The target is a bacterial universal stress protein.

Target sequence: MFAPKKILVPTDFSVYADNALKQAADIAKQNKAKIYLLHVIDDGFQQCAVDYCLNEGDVQKILKDSIKNAKEKLQQEAKKVTDNNSSIEIVYDTRRGIPYEEILKEQEEKGVDLIVIASHGKTGILKNLMGGVVDKVMKRAKCQVLLVRS

Starting minibinder: MEIKLDINIEKKGDFVEIEYIIEIDGKSLLLFTKMTKEEFKEKIKDQKGTLDVLADTFHSQFPDDDEYYKKVDKKLEKANKEFDKQVEEILK

The predicted pose of the binder on its target:
């Protein structure tokens, strides 16, 4: 039976992720489900910065600014959802790490029963990378996965 | 206007993978479900009705046109008959 109560929506802030969030909002309205909006900050930047001799203090400032910027964008996306559908419960957060791993951890930690994810990501060159995240999530998630294409 | 409503079942070892597909005018939803063969046997009835529930959820994006809804109904009926055929093959 398809009757989700806890919906995880990963976002890279692309128009494709926005479309996935819109579909999740429709599902949440019909099922009175809670949406967990998630952005994963990729740790690869920190390793690359150390490799190019940036000091650790500069790296921590860049990461802190990245988290702040991500939370501001998440707040804006969540507000769009509640402005259109005031009855929908939506929360948001960030995680740091490998995107597919952090998505799967959030699924388990929150007891999510549906992941709604876009097939195309923010970067055109890295459509394969976002596809790689989707493929790994689909194969490894312990709940249903809804793939949204547009 | 192009409409696709399909259900695909694939056995992969001790697991069964089910895809529910809705495509309308270039927009696509794919619901993916994975379970053990034992779970699949217990949940066949729940799985059969899933595409109909998804179509209802997505219905606000359908044209408000009687001929269009007749096409949707025919495709749902066809997909559910194909589901029954695929279930027989999985349970062999």
């Amino acid at each position: 039976m398809f009757a989700p109560k806890k919906i995880l929506v990963p976002t890279d802030f692309s128009v494709y992720a926005d479309n996935a969030l819109k579909q999740a909002a429709d599902i949440a309205k019909q099922n009175k489900a809670k949406i967990y909006l998630l952005h994963v900050i990729d740790d690869g930047f920190q390793q690359c910065a150390v490799d190019y001799c940036l000091n650790e203090g500069d790296v921590q400032k860049i990461l802190k600014d990245s988290i702040k910027n991500a939370k501001e964008k998440l707040q804006q996306e969540a507000k769009k959802v509640t402005d259109n559908n005031s009855s929908i419960e939506i929360v948001y957060d960030t995680r740091r790490g490998i995107p597919y791993e952090e998505i799967l951890k959030e699924q388990e930690e929150k007891g999510v029963d549906l992941i709604v994810i876009a097939s195309h990501g923010k970067t055109g060159i890295l459509k394969n990378l976002m596809g790689g995240v989707v493929d790994k999530v689909m194969k490894r998630a312990k709940c249903q996965v809804l793939l949204v294409r547009s | 206007m192009e409409i696709k409503l399909d259900i695909n079942i694939e056995k992969k070892g001790d697991f069964v993978e089910i895809e529910y597909i809705i495509e309308i005018d270039g927009k696509s939803l794919l619901l993916f479900t994975k379970m053990t063969k034992e779970e699949f046997k217990e949940k066949i009835k729940d799985q059969k009705g899933t595409l109909d529930v998804l179509a209802d959820t997505f219905h606000s994006q359908f044209p408000d046109d009687d001929e269009y809804y007749k096409k949707v109904d025919k495709k749902l009926e066809k997909a559910n008959k194909e589901f029954d055929k695929q279930v027989e093959e999985i349970l062999k």

Every structure and outcome here is predicted, not measured.

Q: The binder's helical Q47 grazes target M1, and its L54 rests on target F2. What follows from Q to F at position 47 and L to F at position 54?

A: The candidate is predicted to bind far worse than the start. It docks differently, with both rings on target I62 and F54 also on target F45, perhaps because the added bulk suits another hydrophobic patch.

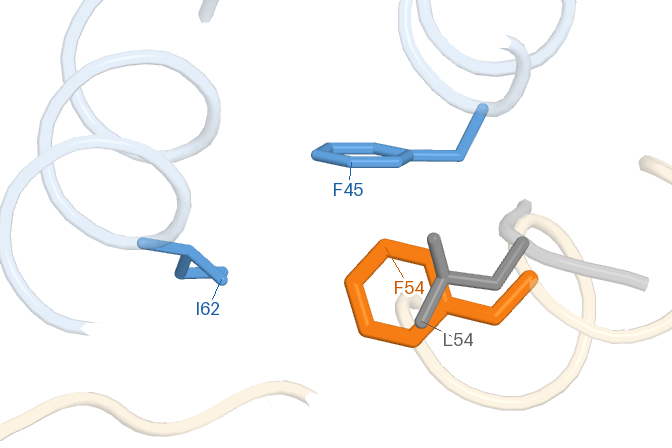
L to F at position 54 near target F45 and I62, with the old binder overlaid on the new pose (old side chain gray, new orange, target blue). Dashes in these pictures mark polar contacts in a single prediction; the description keeps to bonds found in a majority of the models.

Q: In the binder's third strand, K27 brushes target R149, and L29 lies against target Q23 and V148. What about K to Q at position 27 and L to F at position 29?

A: The pair is expected to help, and this becomes the running best. Q27 hydrogen-bonds to target N19, while F29 keeps the leucine's partners and may cover them more fully. Binder T50 gains a bond to target M1's backbone, though binder T57 loses contacts with target Q30. Either mutation could be responsible.

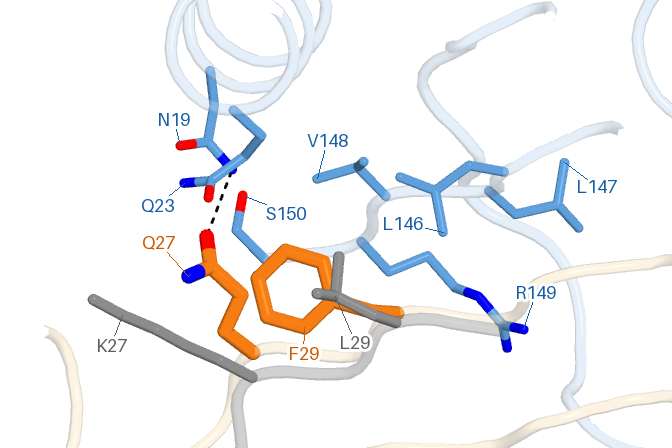
K to Q at position 27 and L to F at position 29, near target N19, Q23 and V148.

Q: Binder G26, in a loop, skims target R149 and S150, and Q27 bonds to target N19. How do G to D at position 26 and Q to V at position 27 fare?

A: They underperform in silico. Valine cannot make the N19 bond, a plausible cost, and binder T50 loses its bond too.

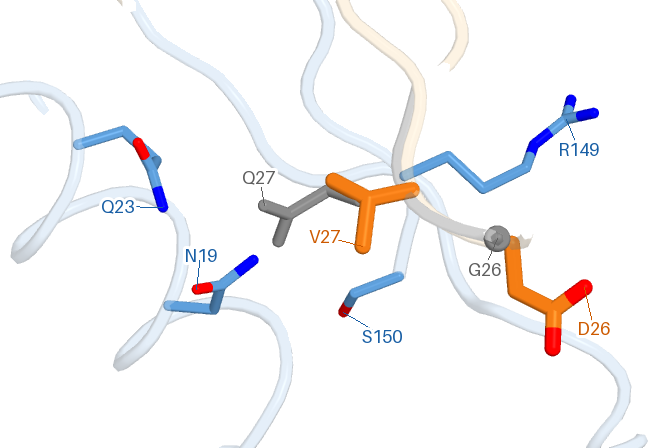
G to D at position 26 and Q to V at position 27, near target N19 and R149.

Q: Binder F32 packs against target M138 and pairs backbones with V145. Binder E17 and D56 graze target I125 and Q30 respectively, and I21 has no steady partner. What of E to Y at position 17, I to L at 21, F to E at 32 and D to Q at 56?

A: The predicted effect is strongly negative, and no reliable pose emerges. A charge against hydrophobic M138 is one suspect.

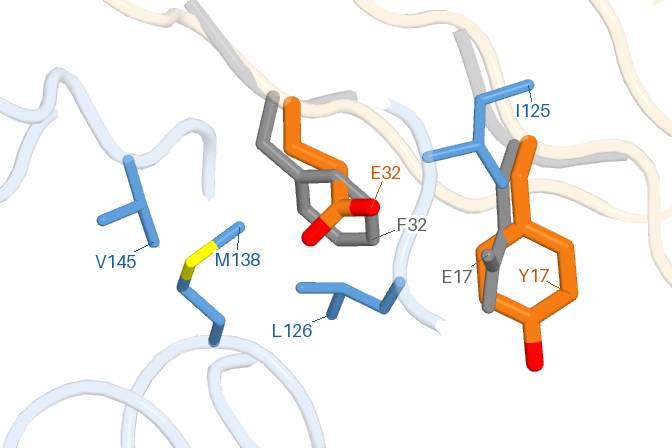
F to E at position 32 and E to Y at position 17, overlaid on the earlier pose near target I125 and M138.

Q: Binder E19 bonds to target I125's backbone, E23 brushes target T123, G26 skims the target's tail, and F32 meets target M138. Suppose we make E to F at position 19, E to Y at 23, G to D at 26 and F to M at 32?

A: Predicted binding is much weaker, with no trustworthy placement. Losing the E19 bond or the F32 ring may contribute.

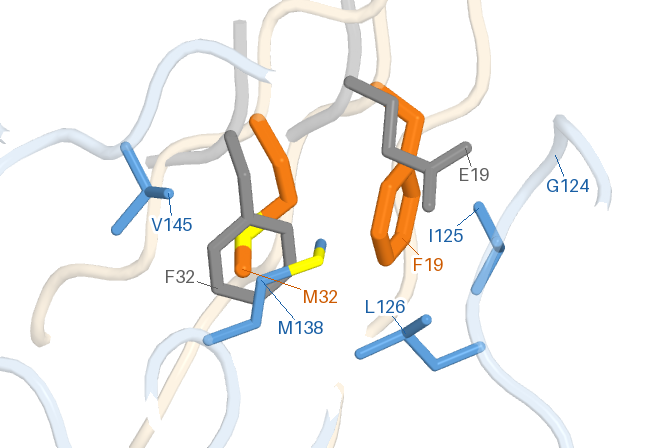
F to M at position 32 and E to F at position 19, overlaid on the earlier pose near target I125 and M138.

Q: Binder L30 packs and pairs backbones with target L147, Q61 bonds to target Q23, and G26 and D56 make only glancing contact. What comes of G to D at position 26, L to V at 30, D to E at 56 and Q to K at 61?

A: This candidate is predicted to bind more tightly, and all four mutations join the running best. V30 keeps the backbone pairing and K61 the Q23 bond. Binder K34 gains a bond to target K139's backbone, while binder Q27 loses its bond to N19. Valine's preference for strands may help, but no mutation is isolated.

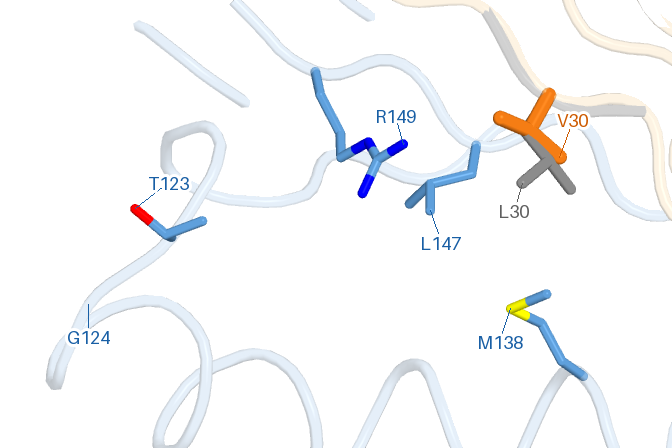
L to V at position 30, near target M138 and L147.

Q: Binder F29 covers target Q23 and V148, V53 rests on target F2, and K34 and K61 bond to target K139 and Q23. What about F to L at position 29, K to M at 34, V to G at 53 and K to I at 61?

A: They are expected to hurt greatly. Both lysine bonds vanish, L29 packs only against V148, and G53 scarcely reaches F2. New packing on target I27 apparently cannot compensate.

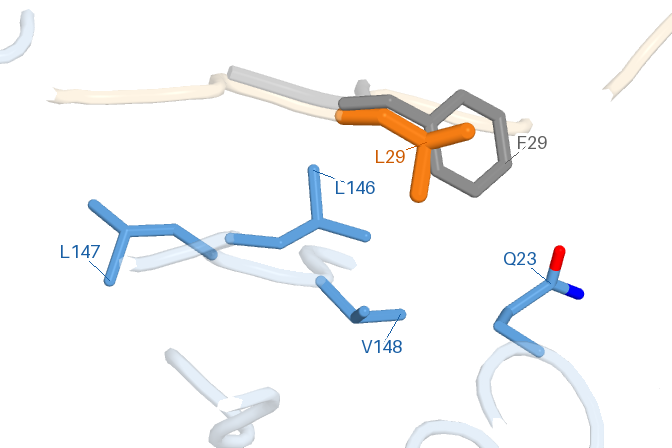
F to L at position 29, near target Q23 and V148.

Q: Binder V53 sits against target F2, while S60 has no steady partner. What do V to A at position 53 and S to E at position 60 do?

A: The predicted effect is negative. E60 finds no partner either, and A53 only grazes F2, so lost hydrophobic packing is the likelier cause.

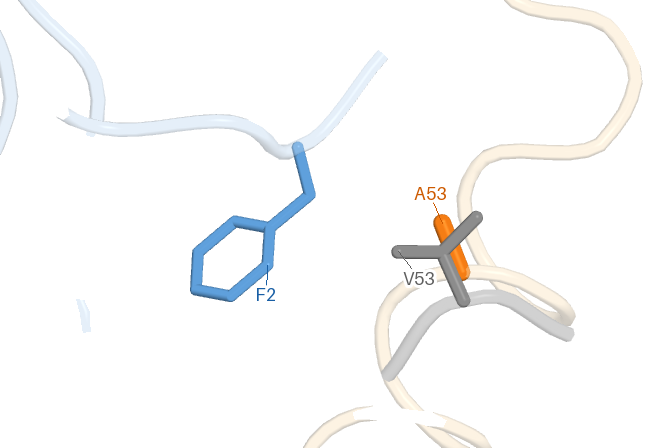
V to A at position 53, beside target F2.

Q: Binder T57 has a backbone hydrogen bond with target Q30, and binder E23 has no steady contact. How about E to D at position 23 and T to V at position 57?

A: The candidate is predicted to bind worse. V57 settles on target L146 and the binder shifts, losing its bonds to target M1 and L31's contact with target F2. A nonpolar residue here may draw the helix out of place.

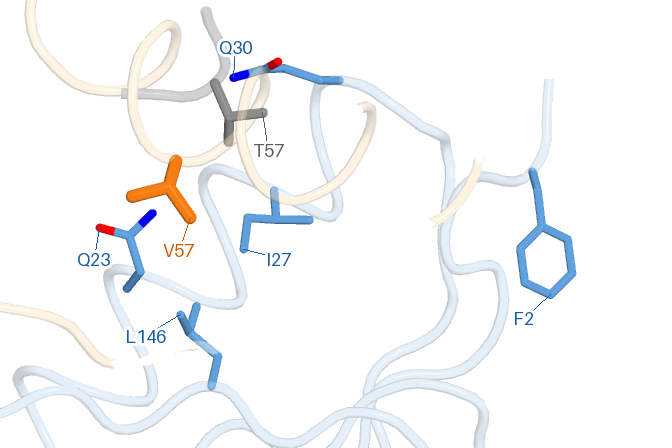
T to V at position 57, near target Q30 and L146.

Q: Binder L31 nestles among target F2, Q144 and L146, F32 meets target M138, and D26 and Q27 touch only lightly. What follows from D to S at position 26, Q to T at 27, L to Y at 31 and F to Y at 32?

A: The candidate underperforms badly in silico, with no dependable pose. Tyrosine may be too large for the leucine's niche.

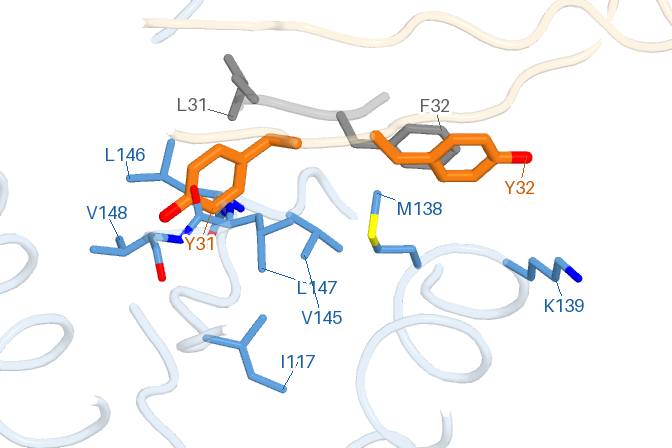
L to Y at position 31 and F to Y at position 32, overlaid on the earlier pose near target M138 and L146.

Q: Binder F32, K34 and K61 engage target M138, K139 and Q23 respectively, while F58 skims target Q23, I27 and L146. What of F to Y at position 32, K to F at 34, F to Y at 58 and K to R at 61?

A: Modelled binding is far weaker. Y32 keeps its contacts and R61 adds a salt bridge to target D26, but binder positions 34, 50 and 57 lose hydrogen bonds, which may outweigh that gain.

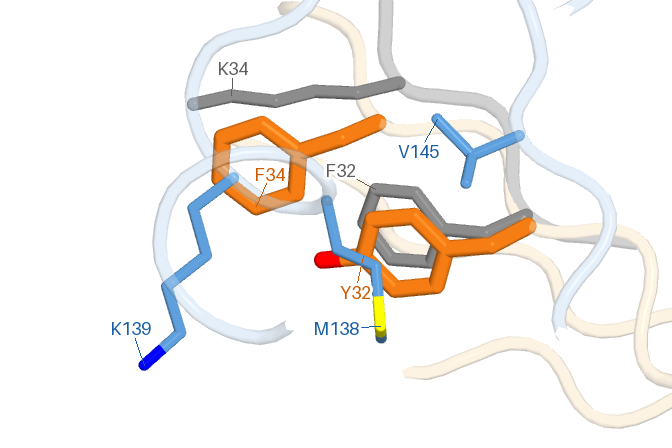
F to Y at position 32 and K to F at position 34, near target M138 and K139.

Q: Binder T57 bonds with target Q30, and K74, in the third helix, has no steady partner. Suppose we combine T to V at position 57 with K to E at position 74?

A: The pair is expected to hurt a great deal. Again V57 meets target L146 and the pose shifts, now taking binder L31 and V53 off target F2. The repeated shift suggests valine is involved.

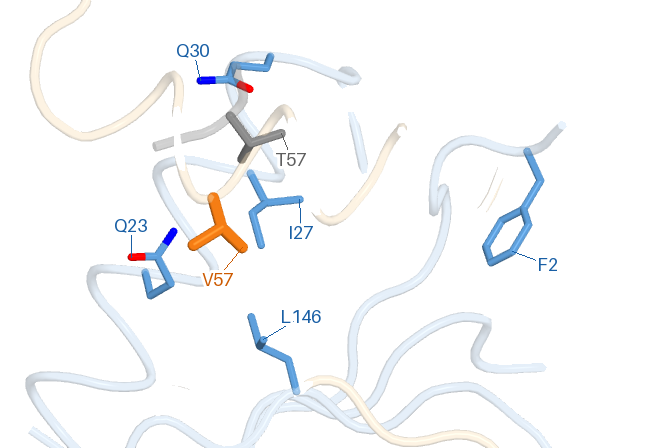
T to V at position 57, near target F2, Q30 and L146.

Q: Binder L31 contacts target F2, Q144 and L146, and K61 bonds to target Q23. What happens with L to A at position 31 and K to R at position 61?

A: Predicted binding is far worse, and the binder cannot be reliably placed. Alanine probably leaves a gap in the hydrophobic packing.

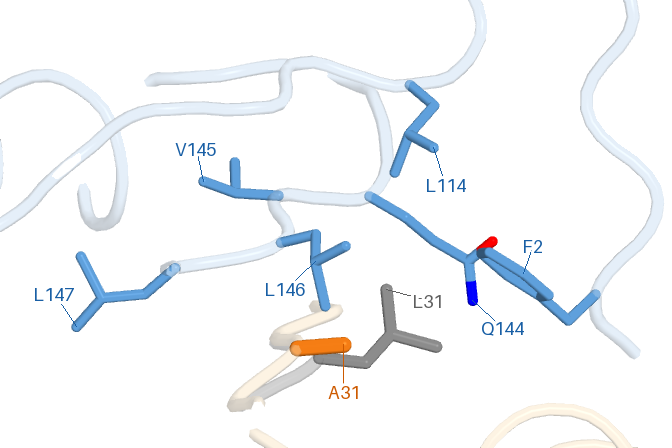
L to A at position 31, overlaid on the earlier pose near target F2, Q144 and L146.

Q: Binder E23 lacks a steady partner, and binder D26 brushes target R149 and S150. What about E to I at position 23 and D to E at position 26?

A: The predicted effect is sharply negative. The contacts are unchanged and do not explain it.

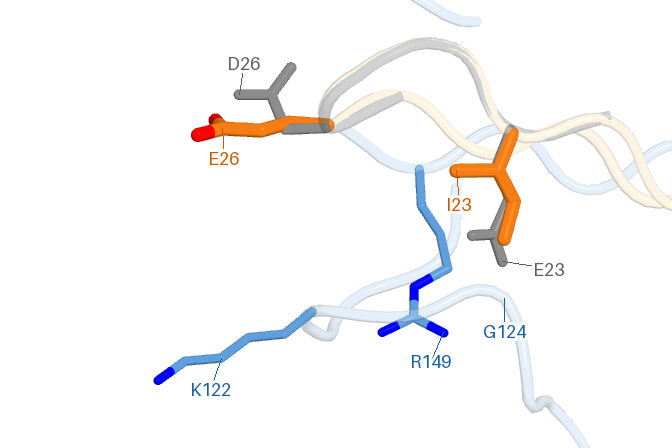
E to I at position 23 and D to E at position 26, near target K122 and R149.

Q: Binder F32 lies on target M138, and T57 bonds with target Q30. How do F to K at position 32 and T to K at position 57 fare?

A: They underperform severely in silico, leaving no credible pose. As with glutamate, a charge at 32 probably suits M138 poorly, though K57 may share the blame.

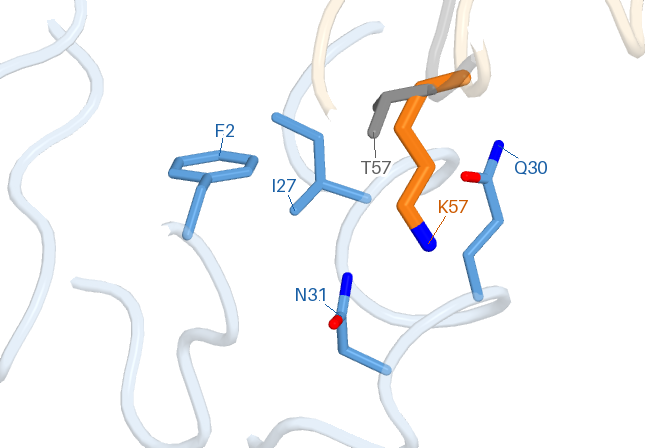
T to K at position 57, overlaid on the earlier pose near target I27 and Q30.

Q: Binder Q27 grazes target N19, Q23, R149 and S150, while T57 bonds with target Q30. What comes of Q to F at position 27 and T to D at position 57?

A: Much weaker binding is predicted. F27 makes little contact, D57 leans on Q30 and bonds to target N31, and binder T50 loses its bond to target M1. Aspartate may sit poorly in a helix near hydrophobic residues.

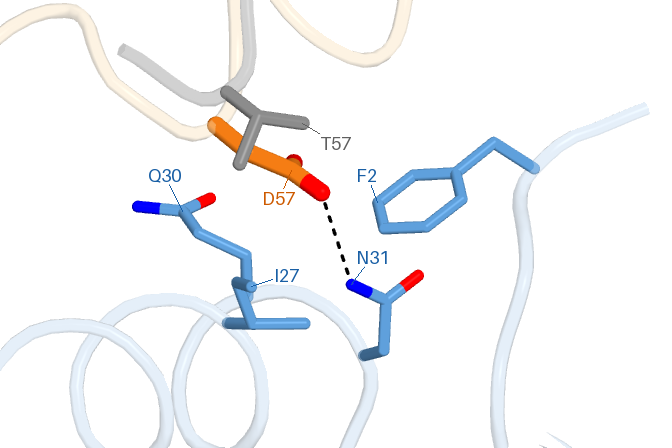
T to D at position 57, near target Q30 and N31.

Q: Binder D46 pairs backbones with target M1, K61 bonds to target Q23, Q27 touches lightly, and K78 has no steady contact. What of Q to E at position 27, D to N at 46, K to L at 61 and K to E at 78?

A: This candidate is predicted to bind far worse, with no convincing pose. Leucine cannot make the Q23 bond, one possible cause among several.

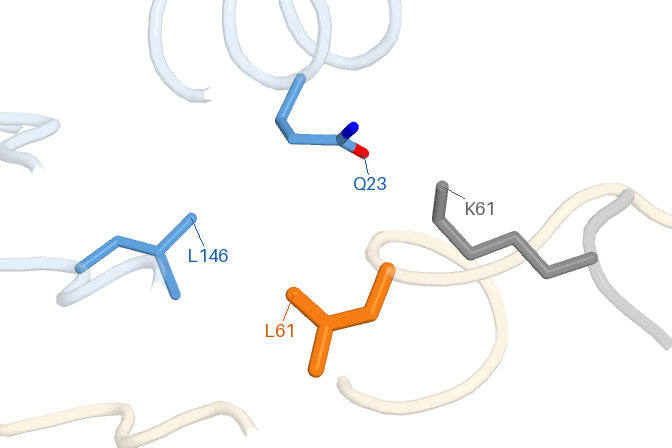
K to L at position 61, overlaid on the earlier pose near target Q23 and L146.

The overall best carries G to D at position 26, K to Q at 27, L to F at 29, L to V at 30, D to E at 56 and Q to K at 61. It is predicted to bind far better than the start, with a confidently modelled interface.

Final sequence: MEIKLDINIEKKGDFVEIEYIIEIDDQSFVLFTKMTKEEFKEKIKDQKGTLDVLAETFHSKFPDDDEYYKKVDKKLEKANKEFDKQVEEILK

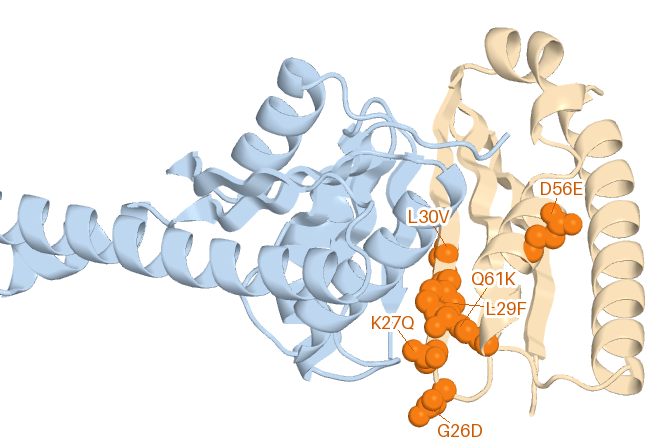
The final complex, with the target pale blue, the binder pale orange and mutated side chains as orange spheres.

The predictions favor a binder strand whose positions 28, 30 and 32 pair backbones with target R149, L147 and V145. Along it they favor hydrophobic side chains: F29 against target Q23 and V148, a medium-sized L31 against target F2 and L146, and F32 against target M138. From the binder's helix, aliphatic V53 and L54 cover target F2. Hydrogen bonds surround this core, from binder K34 to target K139, D46 and T50 to target M1, T57 to target Q30, and K61 to target Q23.

Since mutations always come in groups, the cautions are inferences. The predictions disfavor charge at binder position 32, a much smaller or larger residue at 31, a smaller one at 53, nonpolar residues at 34 or 61, and valine or a charged residue at 57.